Target, a DUF371 domain-containing protein from Archaea: MRVVEEIQAFGNPNIQATHRTTLAITKDEQLTKRGDCIVAVKASKGALNLTPRFKEIASRDDATITVIMKVNHKEEVLRGQGSSKLTFRHPNDLVIRKSNYVCNRTLCIHSNKGACDLSREFVVALQNPNQMIVITLIAEVNE

Starting antibody Fv, with the heavy (HC) and light (LC) chains each numbered sequentially: VH: QVQLQQSGADLVRPGASVKLSCTASGFIVSDYEIHWVKQRPEQGLEWIGRILALFGIIKYAPKFQDKATLTADTSSNTAYLQLSSLTSEDTAVYYCGRWTPVISWGQGTTLTVSS VL: DIVMTQSQKLMSTSVGDRVSITCKASQIVDVLVAWYQQKPGQSPKPLIYLASKRHTGVPDRFTGSGSGTDFTLTINNVQSDDLADYFCLQDYRLPDTFGAGTKLELK

A model of the two together, with the target as the first chain:
Amino acid sequence: MRVVEEIQAFGNPNIQATHRTTLAITKDEQLTKRGDCIVAVKASKGALNLTPRFKEIASRDDATITVIMKVNHKEEVLRGQGSSKLTFRHPNDLVIRKSNYVCNRTLCIHSNKGACDLSREFVVALQNPNQMIVITLIAEVNE
Amino acid sequence: QVQLQQSGADLVRPGASVKLSCTASGFIVSDYEIHWVKQRPEQGLEWIGRILALFGIIKYAPKFQDKATLTADTSSNTAYLQLSSLTSEDTAVYYCGRWTPVISWGQGTTLTVSS
Amino acid sequence: DIVMTQSQKLMSTSVGDRVSITCKASQIVDVLVAWYQQKPGQSPKPLIYLASKRHTGVPDRFTGSGSGTDFTLTINNVQSDDLADYFCLQDYRLPDTFGAGTKLELK
């Protein structure tokens, strides 16, 4: 069984996408170069805003999480795992992690990609502040 | 640029096994769900299963659980469908496809099982 | 298994018409429905995913709608190149299941 969320977001000139173990999406508009895990800003949803059904399925230890980012005919696909420790309480941020660390921002753990693993061509497209980014979240359990 | 190239048509005897190949170009096969589908004119499209080799996740439709085996080889960038104990009911066109979250299909492989 | 029913097996149309092809799921499938076009001797081609999103390169005269159990593929301004079989697919619950297809032909 799969459940789906859609998030709309935008690029920013300061997106570097160089963090090795995390990738983040934020509702915030301002981004400094210190935010090296952030790949999308002005997002329509943070962790808190995801539907109850999505949070329920993603909070299972057997859940698989897929994140699809599309911009200007380019796409990146990231995959990770759910966890019973996920809380989805952060109002602005959503974070994909290669580690098993969970906080109120964490969408998924054991991700195959961090921000640095996005292609540099894709990252260049993310640096346009007028470019809309469509982000699809898919949580799946074996039911 | 993104392409799935399937192996050529095959003619096999009942009771044998066959291994159909699906070679990816323009992407790494293990990073994507690769789906397999059987098509017969009177039976339509039947979903066989999918493989996500990155996480070692393989799912089968119940009716293919004992018929089909899905594998992938990262070194050759190829996904495989193995069919065992072939009968005339296995005569079909078989498609592989990359899921994102719509399936983009290869060209198909015609399998004929004949005594 | 979730049954995807395409009640119309054959639809006759004319160039320039608007055609609606329906697909009904036996259980709720949310928006996890895709539509495919297939011409004789060819592999299926993706048209619509997540019920309403067009795949890259699909003309905007193809639109998808619906959620839950009732889904529609609409073709506006039908062209001769649109004469094909059309299948829905649900991937909400295992196993994935296809509709039986709707053939679109000229009057």
């Amino acid at each position: 069984m799969r459940v789906v969320e859609e998030i709309q977001a935008f690029g920013n000139p300061n997106i570097q996408a160089t963090h090795r173990t995390t990738l983040a999406i934020t509702k915030d508009e301002q981004l400094t170069k210190r935010g090296d895990c952030i790949v999308a800003v002005k997002a329509s949803k943070g962790a808190l805003n995801l539907t109850p059904r999505f949070k329920e399925i993603a909070s299972r230890d057997d859940a698989t999480i897929t994140v699809i980012m599309k911009v200007n005919h380019k796409e990146e696909v990231l995959r990770g795992q759910g966890s019973s420790k996920l809380t989805f309480r952060h109002p602005n941020d959503l974070v994909i992690r290669k580690s098993n660390y969970v906080c109120n921002r964490t969408l998924c753990i054991h991700s195959n990609k961090g921000a640095c693993d996005l292609s540099r061509e894709f990252v260049v497209a993310l640096q346009n502040p007028n470019q809309m980014i469509v982000i699809t979240l898919i949580a799946e359990v074996n039911e | 640029q993104v392409q799935l190239q399937q192996s050529g048509a095959d003619l096999v005897r009942p009771g044998a096994s066959v291994k159909l190949s699906c070679t990816a170009s323009g992407f790494i096969v293990s990073d994507y769900e690769i789906h397999w589908v059987k098509q017969r004119p009177e039976q339509g499209l039947e979903w066989i299963g999918r493989i996500l080799a990155l996480f070692g996740i393989i799912k089968y439709a119940p009716k293919f659980q004992d018929k089909a085996t899905l594998t992938a080889d990262t070194s050759s960038n190829t996904a495989y469908l193995q069919l065992s104990s072939l009968t005339s009911e296995d005569t079909a066109v078989y498609y592989c496809g990359r899921w994102t979250p719509v399936i983009s299909w290869g060209q198909g492989t015609t399998l004929t099982v004949s005594s | 298994d979730i049954v995807m029913t395409q009640s119309q097996k054959l639809m006759s149309t004319s160039v320039g018409d608007r055609v609606s092809i329906t697909c009904k799921a036996s259980q709720i499938v949310d928006v996890l429905v895709a539509w495919y076009q297939q011409k004789p001797g060819q592999s299926p081609k993706p048209l619509i995913y997540l019920a309403s999103k067009r795949h890259t390169g699909v003309p905007d005269r193809f639109t998808g709608s619906g959620s839950g159990t009732d889904f529609t593929l609409t073709i506006n301004n039908v062209q001769s190149d649109d004469l094909a079989d059309y299948f829905c697919l649900q991937d909400y619950r295992l196993p994935d299941t296809f509709g039986a297809g709707t053939k679109l032909e000229l009057k």

All structures and effects described here were predicted computationally, and none was tested in an experiment.

## Variant 1: HC L54V

The HC L54V substitution was predicted to enhance affinity over the starting design. In CDR-H2, leucine had rested against target N112, which the shorter valine only grazed. Elsewhere, HC T100 gained a hydrogen bond to target E75, but the local contacts did not explain the improvement. This variant became the template.

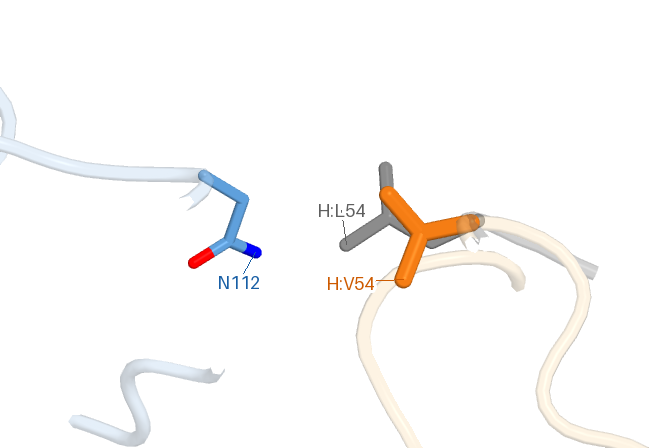
HC L54V beside target N112, with the old side chain in gray, the new one in orange and the target in blue. Only one of the repeated predictions is pictured each time, with dashes for its possible hydrogen bonds; some don't hold up in repeat predictions, and the text doesn't count them.

## Variant 2: HC K59R/LC D91T

HC K59R/LC D91T seemed to enhance modelled affinity. HC K59 had hydrogen-bonded to target N142, whereas arginine hardly reached it. In CDR-L3, the salt bridge from LC D91 to target R2 gave way to a backbone hydrogen bond. Neither change obviously accounted for the gain, and both mutations entered the template.

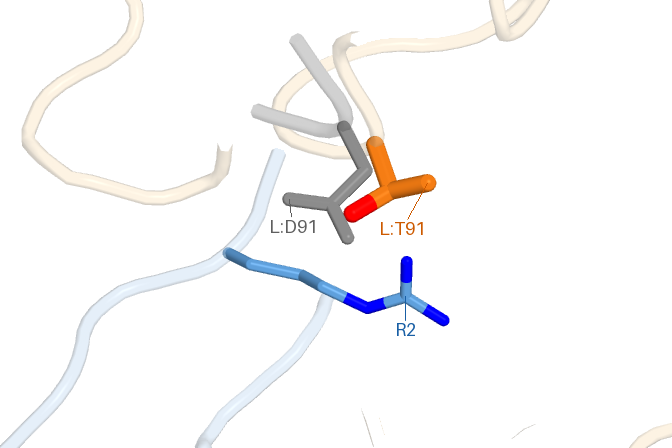
LC D91T beside target R2.

## Variant 3: HC R50S

As a result of HC R50S, predicted affinity fell sharply. The CDR-H2 arginine had formed a salt bridge with target E140, despite lying near the like-charged target R2. With serine, the antibody could not be placed reliably, suggesting that the bridge outweighed the repulsion. The template was unchanged.

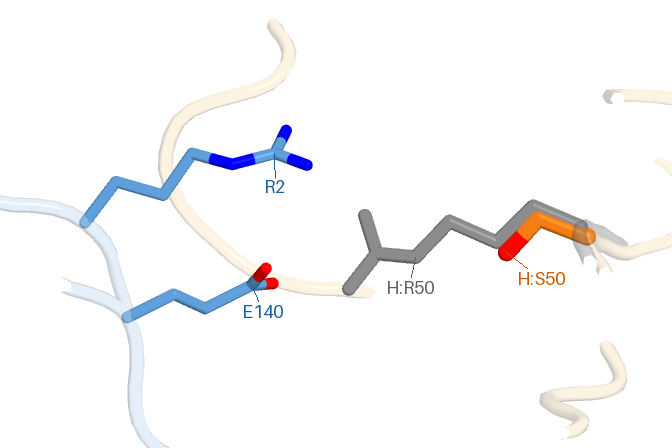
HC R50S laid onto the template's pose, with target R2 and E140.

## Variant 4: HC R50Q

The HC R50Q substitution greatly reduced computed affinity for the target. Glutamine hydrogen-bonded to target R2 and E140, removing the repulsion along with the salt bridge, and LC Y49 lost its hydrogen bond to target K70. Neutral hydrogen bonds were apparently a poor replacement for a positive charge facing target E140, and arginine stayed.

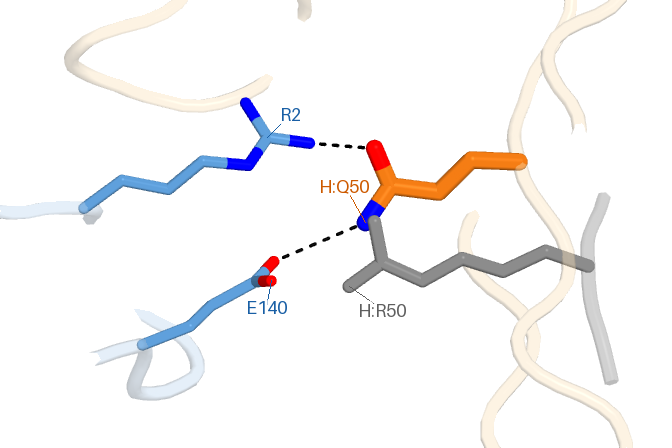
HC R50Q with target R2 and E140.

## Variant 5: HC F55L/LC T91S

HC F55L/LC T91S seemed to leave predicted affinity about the same. HC F55, in CDR-H2, had covered target T64, R79 and G80, while leucine kept only R79. LC S91 lacked threonine's backbone hydrogen bond to target R2. New contacts, including a hydrogen bond from HC Y32 to target E75, may have offset these losses. Neither mutation was kept.

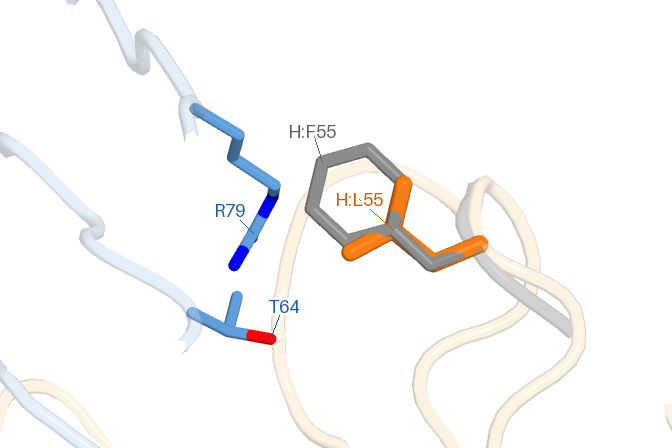
HC F55L with target T64 and R79, the old binder laid onto the new pose.

## Variant 6: HC L52F/LC L50G

With HC L52F/LC L50G, modelled affinity dropped steeply. HC F52 lay against target R79, as leucine had, but glycine in CDR-L2 gave up the hydrophobic contact with target V4. The pose shifted, and HC F55 came away from target T64 and G80. Either the added bulk or the missing side chain could have been responsible. Both mutations were dropped.

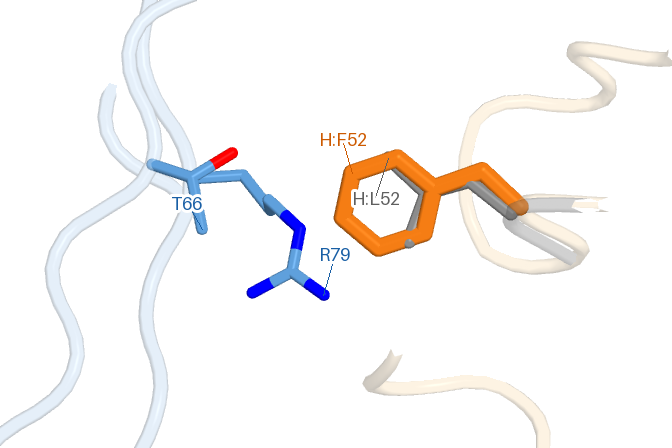
HC L52F with target T66 and R79, the old binder laid onto the new pose.

## Variant 7: HC E33W/LC L32E

The HC E33W/LC L32E substitutions were predicted to reduce affinity severely. In CDR-H1, HC E33 had formed salt bridges with target R2 and R79, while in CDR-L1, LC L32 had packed against target R2 and V4. No dependable binding mode emerged for the variant. Removing an acid from between arginines and adding one beside a valine were both plausible causes. The template stood.

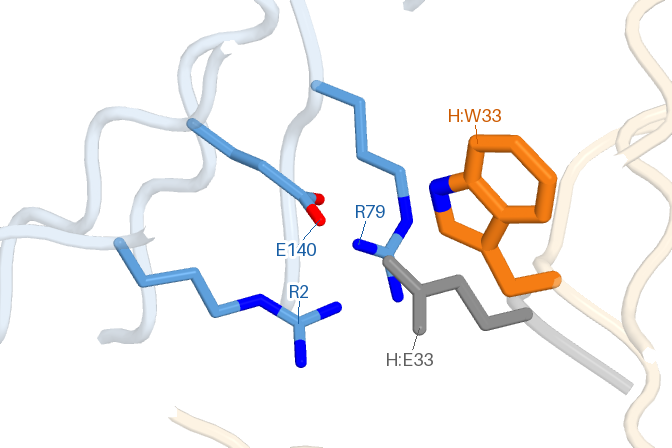
HC E33W laid onto the template's pose, with target R2, R79 and E140.

## Variant 8: HC V54G

HC V54G appeared to leave computed affinity essentially intact. Valine's marginal contact with target N112 disappeared, as did the contact between HC F55 and target T64. The valine side chain probably contributed little, though it remained in the template.

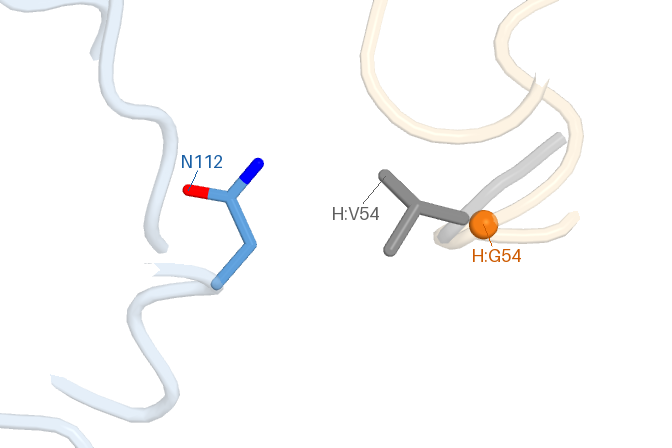
HC V54G beside target N112.

## Variant 9: HC unchanged, LC L50W

As a result of LC L50W, expected affinity decreased greatly. Leucine had sat against V4 on a target strand, and with tryptophan the complex had no trustworthy arrangement. The indole ring may have been too large for this site. Leucine was retained.

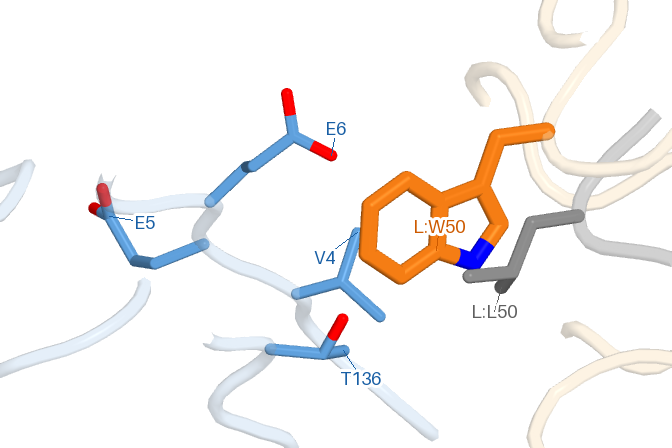
LC L50W with target V4, E5, E6 and T136.

## Variant 10: HC D31Y/LC Y49D

The HC D31Y/LC Y49D substitutions strongly reduced predicted affinity. HC D31, in CDR-H1, had made a backbone hydrogen bond to target R79, and the framework residue LC Y49 had hydrogen-bonded to target K70. The variant's placement was uncertain, so crowding by the new tyrosine could not be distinguished from the shorter reach of the new aspartate. Neither was carried forward.

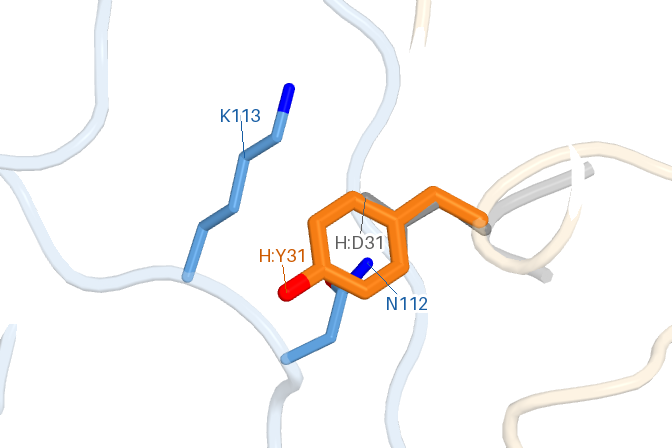
HC D31Y with target N112 and K113.

## Variant 11: HC T100V

HC T100V seemed to enhance modelled affinity. In the template, this CDR-H3 threonine only skimmed target I68, E75 and V77, whereas valine settled against I68 and V77. Exchanging a hydroxyl for a methyl at nearly the same size probably suited these hydrophobic strand residues. HC P101 lost its contact with target I138, but the variant became the template.

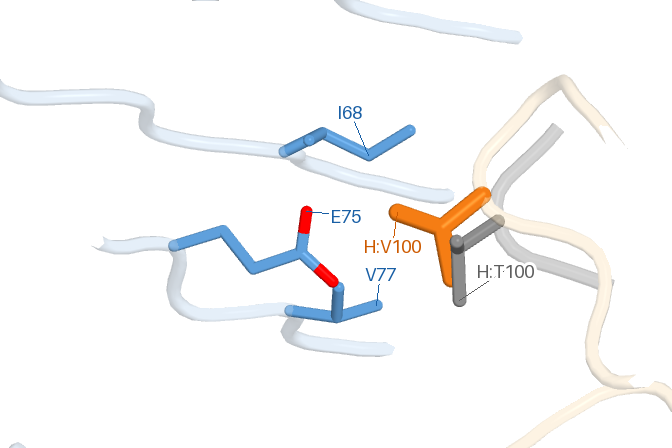
HC T100V with target I68, E75 and V77.

## Variant 12: HC P101A/LC L32F

Following HC P101A/LC L32F, computed affinity increased. LC F32 kept leucine's contacts with target R2 and V4 and extended them to V3 and I138. In CDR-H3, proline had leaned on target I68, while alanine only brushed I68 and I138. The broader aromatic surface was a plausible cause, although neither mutation was tried alone. Both joined the template.

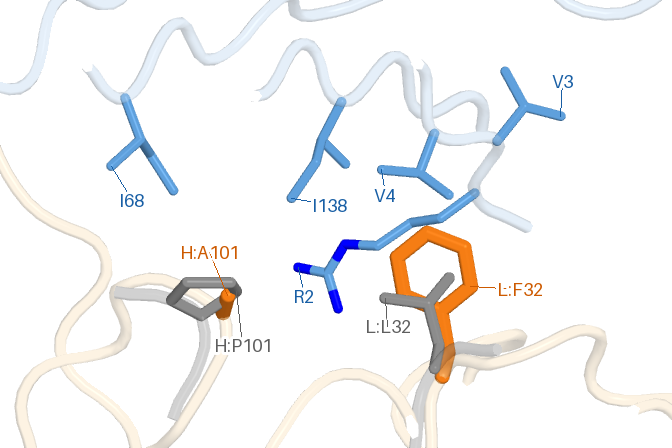
LC L32F and HC P101A with target R2, V3, V4, I68 and I138.

## Variant 13: LC V31A/Y92L

The LC V31A/Y92L substitutions were predicted to reduce affinity by a wide margin. LC A31 lost only a faint contact with target V4. In CDR-L3, LC L92 still met target R2, but lacked tyrosine's packing against target M1 and its backbone-to-backbone hydrogen bond with R2. HC W99 also left target I138, and LC R93 lost its hydrogen bond to target E143. These losses suggested a disturbed CDR-L3 without isolating either mutation, and both were discarded.

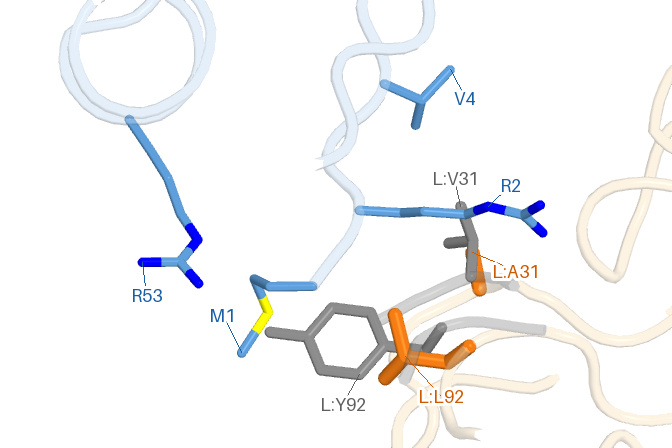
LC V31A/Y92L with target M1, R2, V4 and R53.

## Variant 14: LC R93H

LC R93H seemed to diminish predicted affinity. Arginine had lain against target M1 and E143 and hydrogen-bonded to the E143 backbone. Histidine kept just a light touch on M1, probably because it was too short to span the target's termini. The template kept arginine.

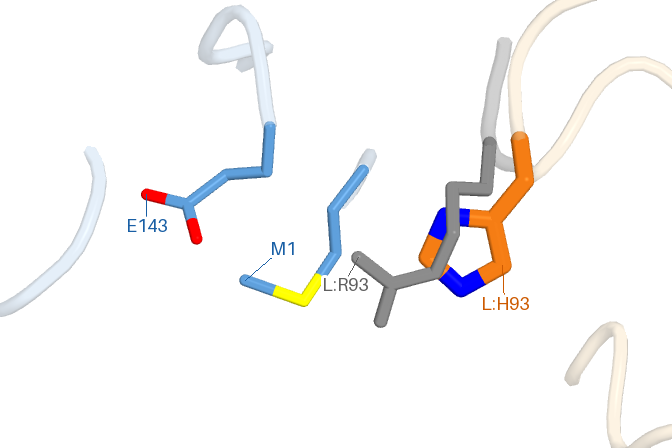
LC R93H with target M1 and E143.

## Variant 15: HC V54L/LC T91D

As a result of HC V54L/LC T91D, modelled affinity rose. Both mutations restored starting residues. HC L54 packed against target R79 and N112, where valine had scarcely reached N112. LC D91 kept the backbone hydrogen bond to target R2 and added a salt bridge, while HC W99 gained a backbone hydrogen bond to target R79. Variants carrying the opposite mutations had been favored earlier, so these preferences may have depended on the surrounding residues. Both reversions were kept.

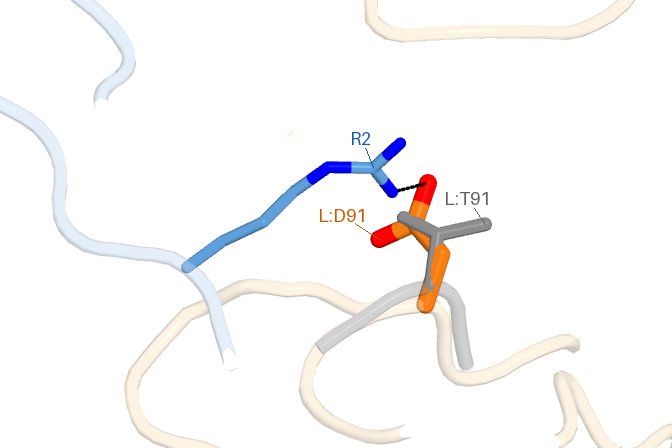
LC T91D beside target R2.

## Final design

Variant 15 was the best overall, with predicted affinity far above that of the starting design. Its net mutations were HC K59R/T100V/P101A and LC L32F.

Final sequence: VH: QVQLQQSGADLVRPGASVKLSCTASGFIVSDYEIHWVKQRPEQGLEWIGRILALFGIIRYAPKFQDKATLTADTSSNTAYLQLSSLTSEDTAVYYCGRWVAVISWGQGTTLTVSS VL: DIVMTQSQKLMSTSVGDRVSITCKASQIVDVFVAWYQQKPGQSPKPLIYLASKRHTGVPDRFTGSGSGTDFTLTINNVQSDDLADYFCLQDYRLPDTFGAGTKLELK

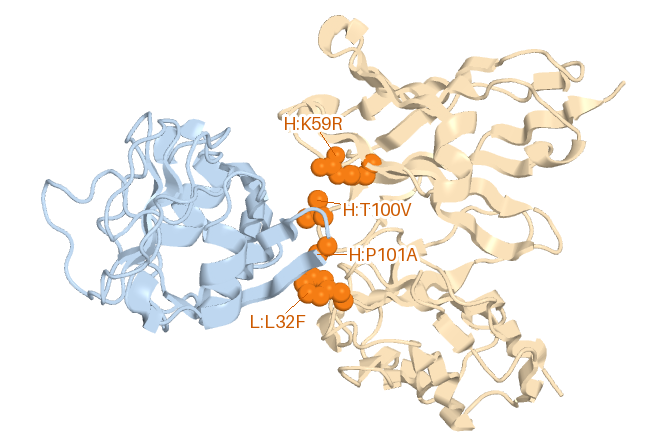
The final complex, with the target in pale blue, the binder in pale orange and side chains that differ from the start as orange spheres.

## What the predictions favored

The predictions favored complementary charges around target R2 and E140: acids at HC 33 and, in the final context, LC 91 facing R2, and arginine at HC 50 facing E140. Along the target's N-terminal strand, they favored aromatic residues at LC 32 and LC 92, a medium-sized hydrophobic residue at LC 50, and a long arginine at LC 93 reaching from target M1 to E143. In CDR-H3, a small hydrophobic residue at HC 100 suited target I68 and V77, while HC W99, which was never varied, covered target R2 and I138. HC 54 and HC 55 appeared more tolerant of change.

The mutations most clearly disfavored were neutral replacements for HC R50, tryptophan at LC 50 and, less severely, histidine at LC 93. Paired mutations also argued against replacing HC E33 or LC Y92, putting an acid at LC 32 or LC 49, removing the LC 50 side chain, or adding aromatic bulk at HC 31 or HC 52, although their individual effects remained unresolved.